Designing a nanobody against a PadR family regulator

The target is a PadR family transcriptional regulator from Peribacillus.

Target sequence: MEDKLNQLKRAMKRTVFADVKFTDKQKTAIKQRLVQAKESDEEVMIAIFRILQEDQSGYQIMSSLIRRGIEKFTEQEGILYTMLHDLEQRGFIEAKWEQTEKKSYCLSNKGRRMLAKSESKQNAGSYILQTVLEG

Starting nanobody: EVQLLESGGGEVQPGGSLRLSCAASGFTISNSSMSWYRQAPGKQREWVSVILSSGEPMYAESVKGRFTISRDNAKNTLYLQMSSLRAEDTAVYYCARALSPFTLLIYFSWGQGTLVTVKP

Predicted complex (target, then binder):
Amino acid sequence: MEDKLNQLKRAMKRTVFADVKFTDKQKTAIKQRLVQAKESDEEVMIAIFRILQEDQSGYQIMSSLIRRGIEKFTEQEGILYTMLHDLEQRGFIEAKWEQTEKKSYCLSNKGRRMLAKSESKQNAGSYILQTVLEG
Amino acid sequence: EVQLLESGGGEVQPGGSLRLSCAASGFTISNSSMSWYRQAPGKQREWVSVILSSGEPMYAESVKGRFTISRDNAKNTLYLQMSSLRAEDTAVYYCARALSPFTLLIYFSWGQGTLVTVKP
Repeated sequence: MEDKLNQLKRAMKRTVFADVKFTDKQKTAIKQRLVQAKESDEEVMIAIFRILQEDQSGYQIMSSLIRRGIEKFTEQEGILYTMLHDLEQRGFIEAKWEQTEKKSYCLSNKGRRMLAKSESKQNAGSYILQTVLEG
Repeated sequence: EVQLLESGGGEVQPGGSLRLSCAASGFTISNSSMSWYRQAPGKQREWVSVILSSGEPMYAESVKGRFTISRDNAKNTLYLQMSSLRAEDTAVYYCARALSPFTLLIYFSWGQGTLVTVKP
């Protein structure tokens, strides 16, 4: 909680909201949205890992997320691509070109081991998200 | 202080071309994924293109083949080369920086925007 609040403060300082003052009710609502955003990230993360057990194009990932009720990337596909790039940089997924114009993604060996280990946890999404954030 | 300053908007005829620029200060653009977004009157802001920190570009289907995103790391400047412009490309275009590689919560820093008008 404290580290995420500090991250939020830094992010807000760099945006149009830098000089906005908040009431105590507004501060509480912001904290609640941060908790809800974390839970949504856990849901997205476990879904992405489960989807990427097999090779998938960006379109296939989007379609699978929508079928799972995750629509936050609709018309915001750049966000999904940025998240996939971050997972690749951290070594959890691999990207490859299938034919000259089609990029696909799958779990790396590291990502597969982490997904398999998560199956023994009470909250697999929380485990995956925490492990990705730690490195 | 992070700042993003868009420029290069204007009026063009259908089929015309424009090049948008986004001068960044307060951070090194090659360390972030950088995006263009646009917002037409009365509509929600929509994603146009991203250049990933690796240099790899990606595009919304509606602009693929017509728009090219690029960056000049020495000038710390993001570009959007627009060609074959259509009336539906009329919008305020925003440069955006993704903020959060560590939390997967992606917050954007935004510029002020530059207006592109495609008129017959």

All structures and outcomes here come from predicting complexes and comparing their interfaces, not from measurement.

Problem: The first variant has phenylalanine in place of Leu104, arginine in place of Tyr107 and serine in place of Phe108, all in the binder's CDR3 loop. What happens?

Solution: Computed binding goes down sharply, so the starting design remains the parent. Leu104 lightly contacts target Met45 and Met83, and Phe108 grazes target Thr15. The variant cannot be placed reliably, so contacts cannot single out a cause.

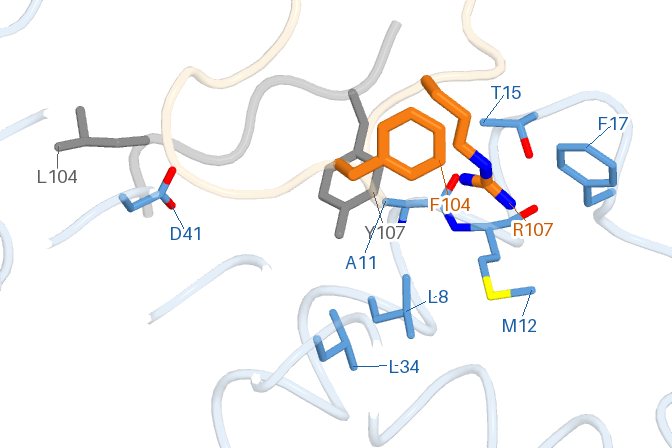
Phenylalanine in place of Leu104 and arginine in place of Tyr107, overlaid on the parent's pose near target Met12 and Asp41, with old side chains gray, new ones orange and target residues blue. The close-ups each come from a single predicted structure, whose polar contacts are dashed; the text counts only contacts that most of the models share.

Problem: What if CDR3 takes leucine in place of Pro101, tyrosine in place of Phe102 and arginine in place of Leu105?

Solution: The modelled interaction gets weaker, and the parent stays. Leu105 rests against target Ala37 and Asp41, while Pro101 and Phe102 brush target Arg90. The variant's pose is too uncertain to show what replaces these contacts.

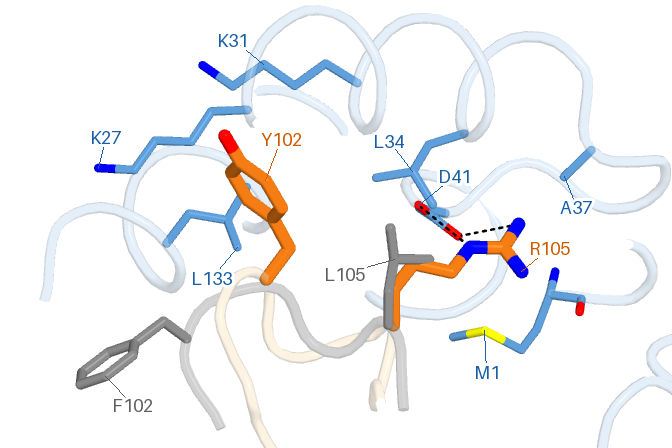
Arginine in place of Leu105 and tyrosine in place of Phe102, with target Ala37, Asp41 and Leu133.

Problem: How does the binder fare with histidine in place of Met58 in CDR2 and tyrosine in place of Ile106 in CDR3?

Solution: It is more likely to bind, by the model, and becomes the parent. His58 keeps methionine's contact with target Tyr81. Ile106 has no consistent partner, whereas Tyr106, in a shifted pose, lies against target Ile79 and Thr82 and makes a backbone hydrogen bond with target Arg33. These additions may explain the gain, though neither mutation is tested alone.

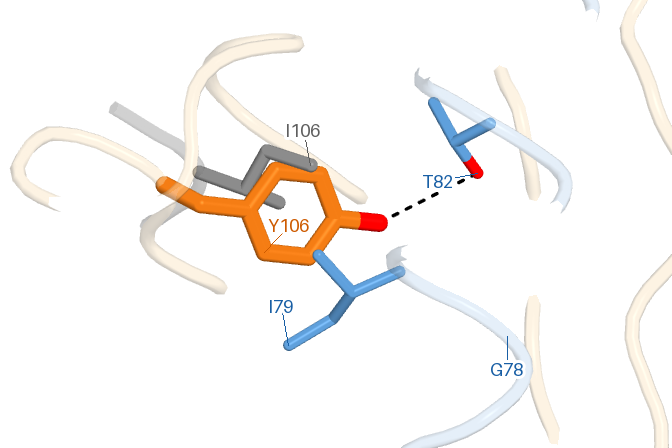
Tyrosine in place of Ile106 near target Ile79 and Thr82, with the old binder overlaid on the new pose.

Problem: What follows from isoleucine in place of His58, histidine in place of Thr103 and histidine in place of Tyr107?

Solution: The mutations are predicted to destabilize the complex greatly and are dropped. They replace the rings that meet target Tyr81 (from His58) and target Gln26 and Ala29 (from Tyr107). No dependable pose emerges, leaving the cause open.

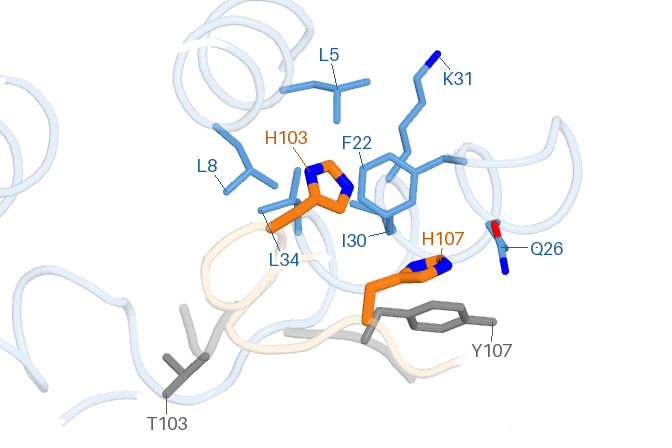
Histidine in place of both Thr103 and Tyr107, overlaid on the parent's pose, with target Gln26 and Leu34.

Problem: A variant combines isoleucine in place of Leu52, aspartate in place of Pro101, tyrosine in place of Phe102 and asparagine in place of Tyr106. How does it compare?

Solution: Computed binding goes down, so the parent stands. In CDR2, Ile52 still meets target His85, but the pose shifts. Asp101 loses proline's contacts with target Phe17 and Asp86, Tyr102 trades target Met45, Leu129 and Leu133 for Asp86, and Asn106 only skims the surface. The more polar CDR3 probably buries less hydrophobic area.

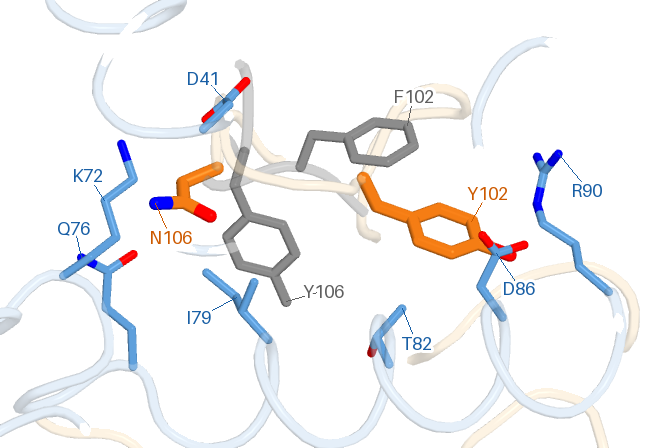
Tyrosine in place of Phe102 and asparagine in place of Tyr106, with target Ile79 and Asp86.

Problem: What about leucine in place of Asn31 in CDR1, with phenylalanine in place of Tyr106?

Solution: Computed binding is about the same, and the parent stays. Position 31 has little contact either way. Phe106 keeps target Ile79 but loses Thr82 and the Arg33 hydrogen bond, suggesting that those two contacts are dispensable.

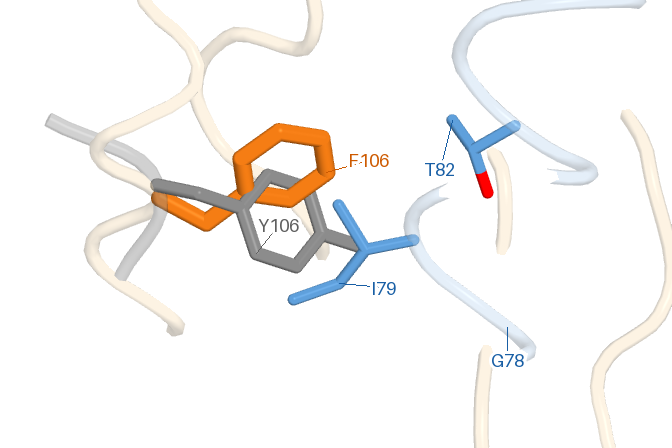
Phenylalanine in place of Tyr106, with target Gly78, Ile79 and Thr82.

Problem: What is the effect of tyrosine in place of His58 and tryptophan in place of Phe102?

Solution: The modelled interaction hardly changes in strength, and neither mutation is kept. Tyr58 still meets target Tyr81, and the larger Trp102 reaches target Met83 and Leu87. The pose shifts, however, and framework Arg45 and Trp47 lose hydrogen bonds to the target, perhaps offsetting the added packing.

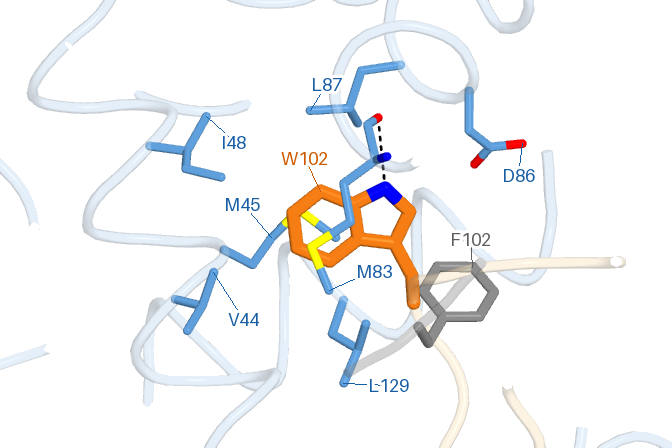
Tryptophan in place of Phe102, with target Met45, Met83 and Leu87.

Problem: Consider glutamine in place of Ser33, phenylalanine in place of Tyr59, valine in place of Leu99 and threonine in place of Tyr106. What results?

Solution: The variant is about as likely to bind, by the model, and the parent remains. In CDR1, Gln33 reaches target Val16, Thr82 and His85, where serine only grazes Thr82. The shorter Val99 loses target Phe22, Thr106 keeps only target Ile79, and position 59 stays unengaged. Gains and losses may cancel.

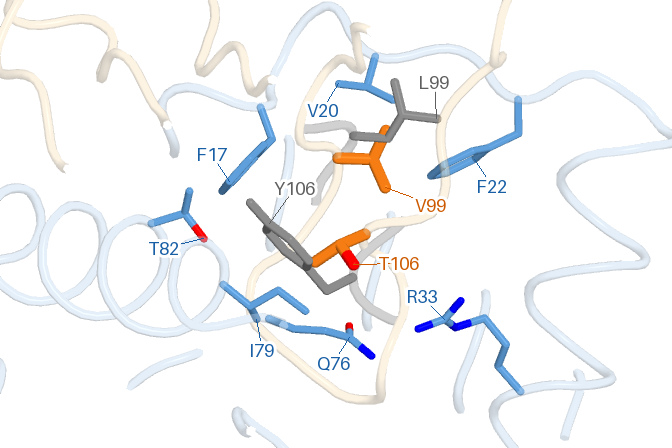
Threonine in place of Tyr106 and valine in place of Leu99, with target Val20, Phe22 and Ile79.

Problem: What comes of threonine in place of Ser33, arginine in place of Ser54, tyrosine in place of Thr103 and lysine in place of Tyr106?

Solution: Computed binding holds roughly level, so nothing is carried forward. Thr33 remains marginal, while Arg54 gains firmer contact with target His85 and Tyr103 reaches target Met83 and Leu133. Lys106 retains target Ile79, as phenylalanine and threonine do, so that contact seems to accept varied side chains.

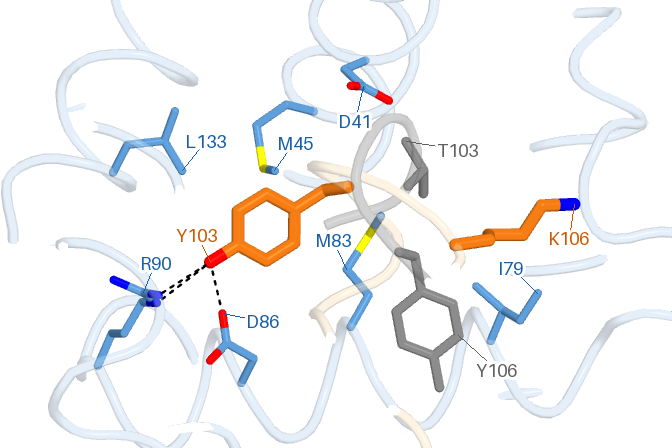
Tyrosine in place of Thr103 and lysine in place of Tyr106, with target Ile79, Met83 and Leu133.

Problem: How do glycine in place of Ser53 in CDR2 and valine in place of Tyr107 affect the complex?

Solution: They are predicted to destabilize it and are set aside. Glycine lacks serine's hydroxyl and loses the hydrogen bond to target His85. Valine gives up tyrosine's packing against target Gln26 and Ala29. Either loss could contribute.

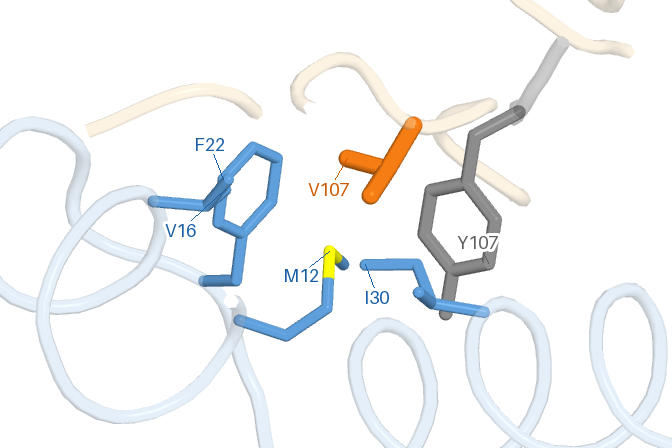
Valine in place of Tyr107 near target Phe22 and Ile30, with the old binder overlaid on the new pose.

Problem: What happens with methionine in place of Glu56 in CDR2 and aspartate in place of Leu99 in CDR3?

Solution: The modelled interaction gets weaker, leaving the parent in place. Neutral Met56 still touches target Trp97 but cannot form glutamate's salt bridge with target Lys103. The pose shifts, and charged Asp99 loses leucine's hydrophobic partners, target Val20 and Phe22. Both mutations plausibly cost something.

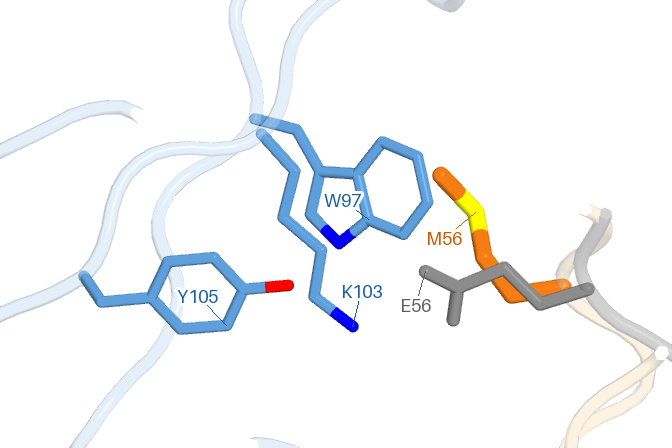
Methionine in place of Glu56, with target Trp97, Lys103 and Tyr105.

Problem: What if CDR3 carries leucine in place of Ser100, isoleucine in place of Pro101 and arginine in place of Leu105?

Solution: Computed binding goes up, making this variant the parent. Leu105 has no stable partner in the outgoing parent, but Arg105 forms a salt bridge with target Asp41 and lies along target Leu34 and Ala37. Leu100 and Ile101 make only light contact. The pose shifts, adding a hydrogen bond from Ser33 to target Thr82. Charge pairing may help, but the same arginine appears in the second variant, so any benefit probably depends on its neighbours.

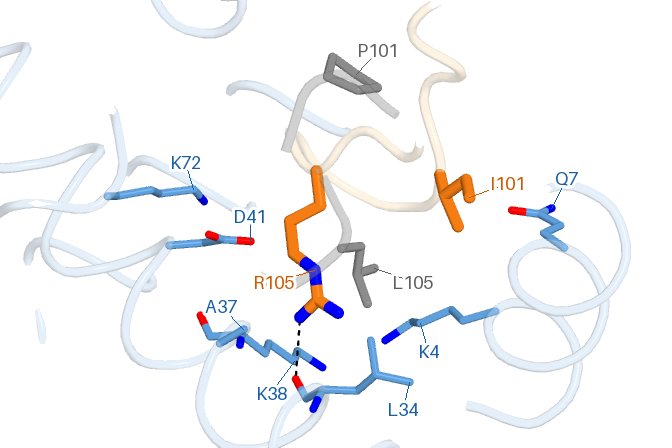
Arginine in place of Leu105 and isoleucine in place of Pro101, with target Leu34, Ala37 and Asp41.

Problem: How does a variant with glutamate in place of Ser54, isoleucine in place of Leu99 and serine in place of Thr103 fare?

Solution: By the model it is less likely to bind, and it is dropped. Glu54 contacts target His85 more fully, and position 99 is unengaged either way. Ser103, lacking threonine's methyl group, only brushes target Leu129 and Leu133, which suggests that this patch favors nonpolar bulk.

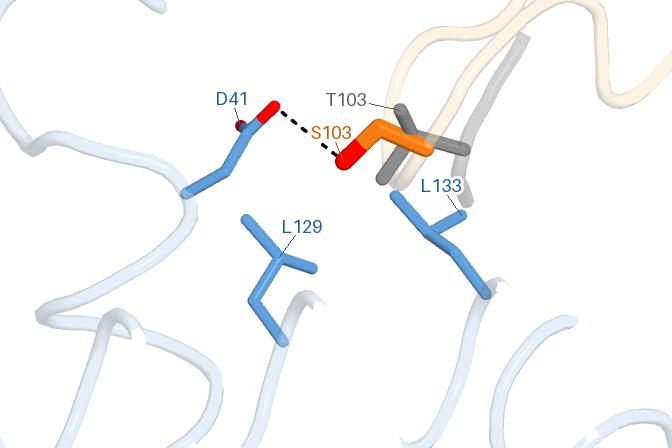
Serine in place of Thr103, with target Asp41, Leu129 and Leu133.

Problem: What follows from leucine in place of Glu56, serine in place of Ile101 and valine in place of Phe102?

Solution: The modelled interaction gets much weaker, and the parent stays. Leu56 preserves packing with target Trp97 and Lys103 but loses the salt bridge. Positions 101 and 102 exchange faint contacts near the target's N-terminus for faint ones with its Leu133, and the shifted pose breaks Ser33's hydrogen bond. A second setback without Glu56 implicates its charge, though other mutations accompany both.

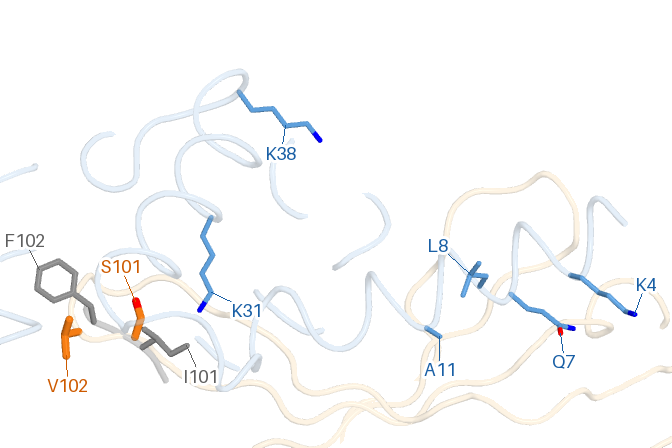
Valine in place of Phe102 and serine in place of Ile101, with target Lys4, Gln7 and Leu8.

Problem: What about aspartate in place of Leu52 and histidine in place of Tyr107?

Solution: Computed binding drops steeply, and neither mutation is kept. Leu52 covers target Tyr81, Thr82 and His85, whereas Asp52 retains only His85, albeit with a hydrogen bond. Position 107 has little contact before or after, so the likelier cause is a charge where hydrophobic packing used to be.

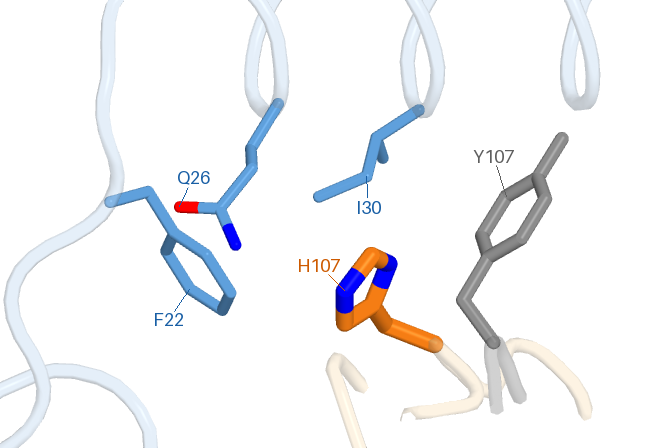
Histidine in place of Tyr107 near target Gln26, with the old binder overlaid on the new pose.

Problem: CDR3 now takes isoleucine in place of Ala98, tyrosine in place of Phe102, valine in place of Thr103 and leucine in place of Phe108. What results?

Solution: The set is predicted to stabilize the complex and gives the next parent. Ile98 reaches target Gly78, Ile79 and Thr82, where alanine makes no lasting contact. In a shifted pose, Val103 moves from target Leu129 and Leu133 to Met45, Leu87 and Val132, while Tyr102 takes up Leu133. Leu108 has looser contact with target Ile79, and framework Tyr37 gains a hydrogen bond to target Gln76. Better hydrophobic packing is a plausible reason, but no single mutation can be credited.

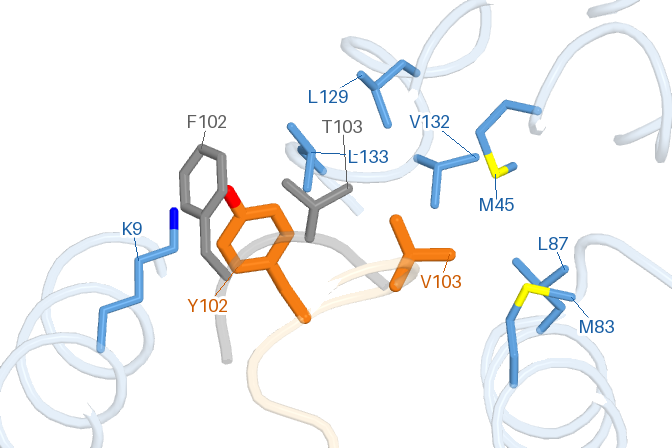
Valine in place of Thr103 and tyrosine in place of Phe102 near target Met45, Leu87 and Leu133, with the old binder overlaid on the new pose.

Problem: What is the effect of tryptophan in place of Leu99 and histidine in place of Leu104?

Solution: The modelled interaction weakens, so the parent stands. Leu104 nestles among target Asp41, Val44, Met45, Lys72 and Met83. As the pose shifts, His104 hydrogen-bonds to Asp41 and meets target Leu129 but abandons the rest. Trp99 gains target Val20, apparently too little to replace the lost packing.

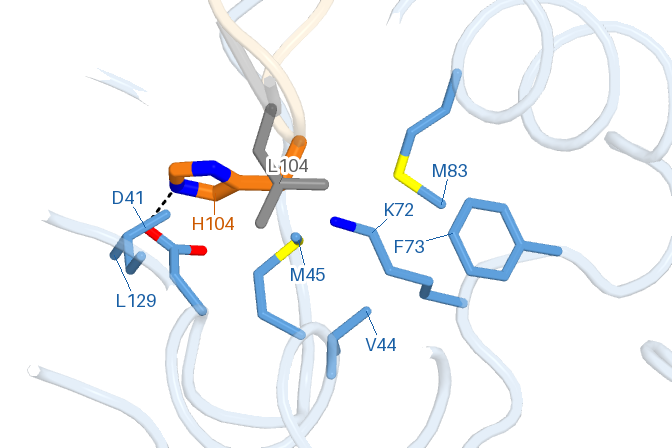
Histidine in place of Leu104, with target Asp41, Val44, Met45 and Met83.

Problem: How does the binder fare with phenylalanine in place of Leu100 and valine in place of Leu108?

Solution: Computed binding goes down, and the parent is retained. Phe100 keeps target Thr82 and trades Asp86 for Ile79 and Met83, while Val108 loses a light contact with target Gln76. Val103 also loses target Leu87, so the bulkier ring may disturb nearby packing, though the contacts do not settle this.

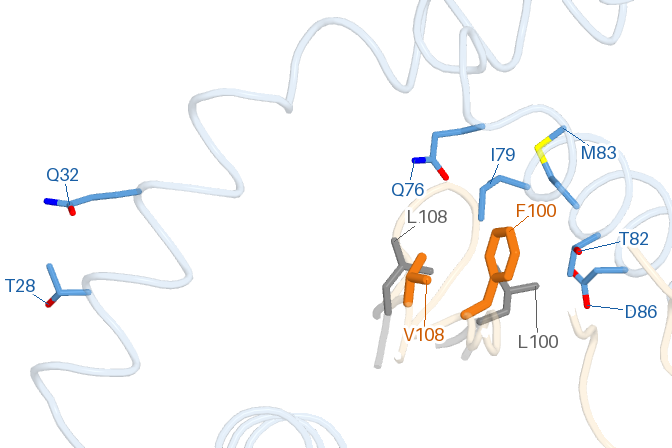
Phenylalanine in place of Leu100 and valine in place of Leu108, with target Ile79, Thr82 and Met83.

The best design overall is that last parent, which carries His58, Ile98, Leu100, Ile101, Tyr102, Val103, Arg105, Tyr106 and Leu108. Its interface is predicted with confidence, and its computed binding is far above that of the starting nanobody.

Final sequence: EVQLLESGGGEVQPGGSLRLSCAASGFTISNSSMSWYRQAPGKQREWVSVILSSGEPHYAESVKGRFTISRDNAKNTLYLQMSSLRAEDTAVYYCARILLIYVLRYYLSWGQGTLVTVKP

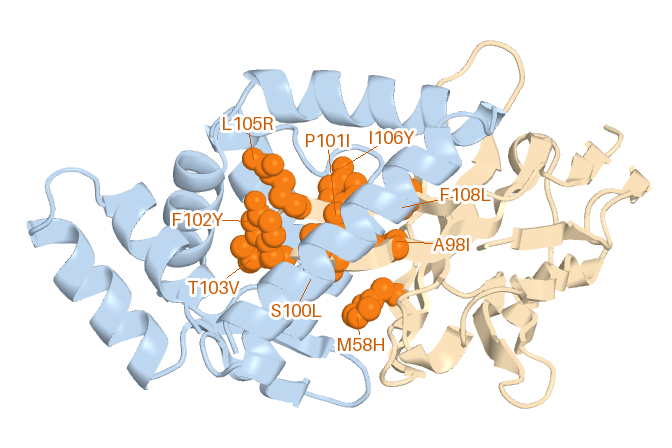
The whole final complex, with the target pale blue, the binder pale orange and side chains that differ from the start as orange spheres.

The predictions favor a largely hydrophobic CDR3 against the target's helices. Ile98 and Leu100 cover the area around target Thr82, while Tyr102, Val103 and Leu104 cover target Met45, Met83, Leu87 and Leu133. Binder Trp47, Val50, Leu52 and His58 supply rings and aliphatic side chains around target Tyr81. Position 106, beside target Ile79, appears more tolerant.

They also favor two charge pairs, Glu56 with target Lys103 and, given a suitable surrounding loop, Arg105 with target Asp41. Ser33 and Tyr37 add hydrogen bonds to target Thr82 and Gln76, respectively. The predictions disfavor variants that remove the binder's negative charge at 56, put aspartate at 52 or histidine at 104, or shrink 103 to serine. Every variant combines mutations, so each of these preferences remains an inference.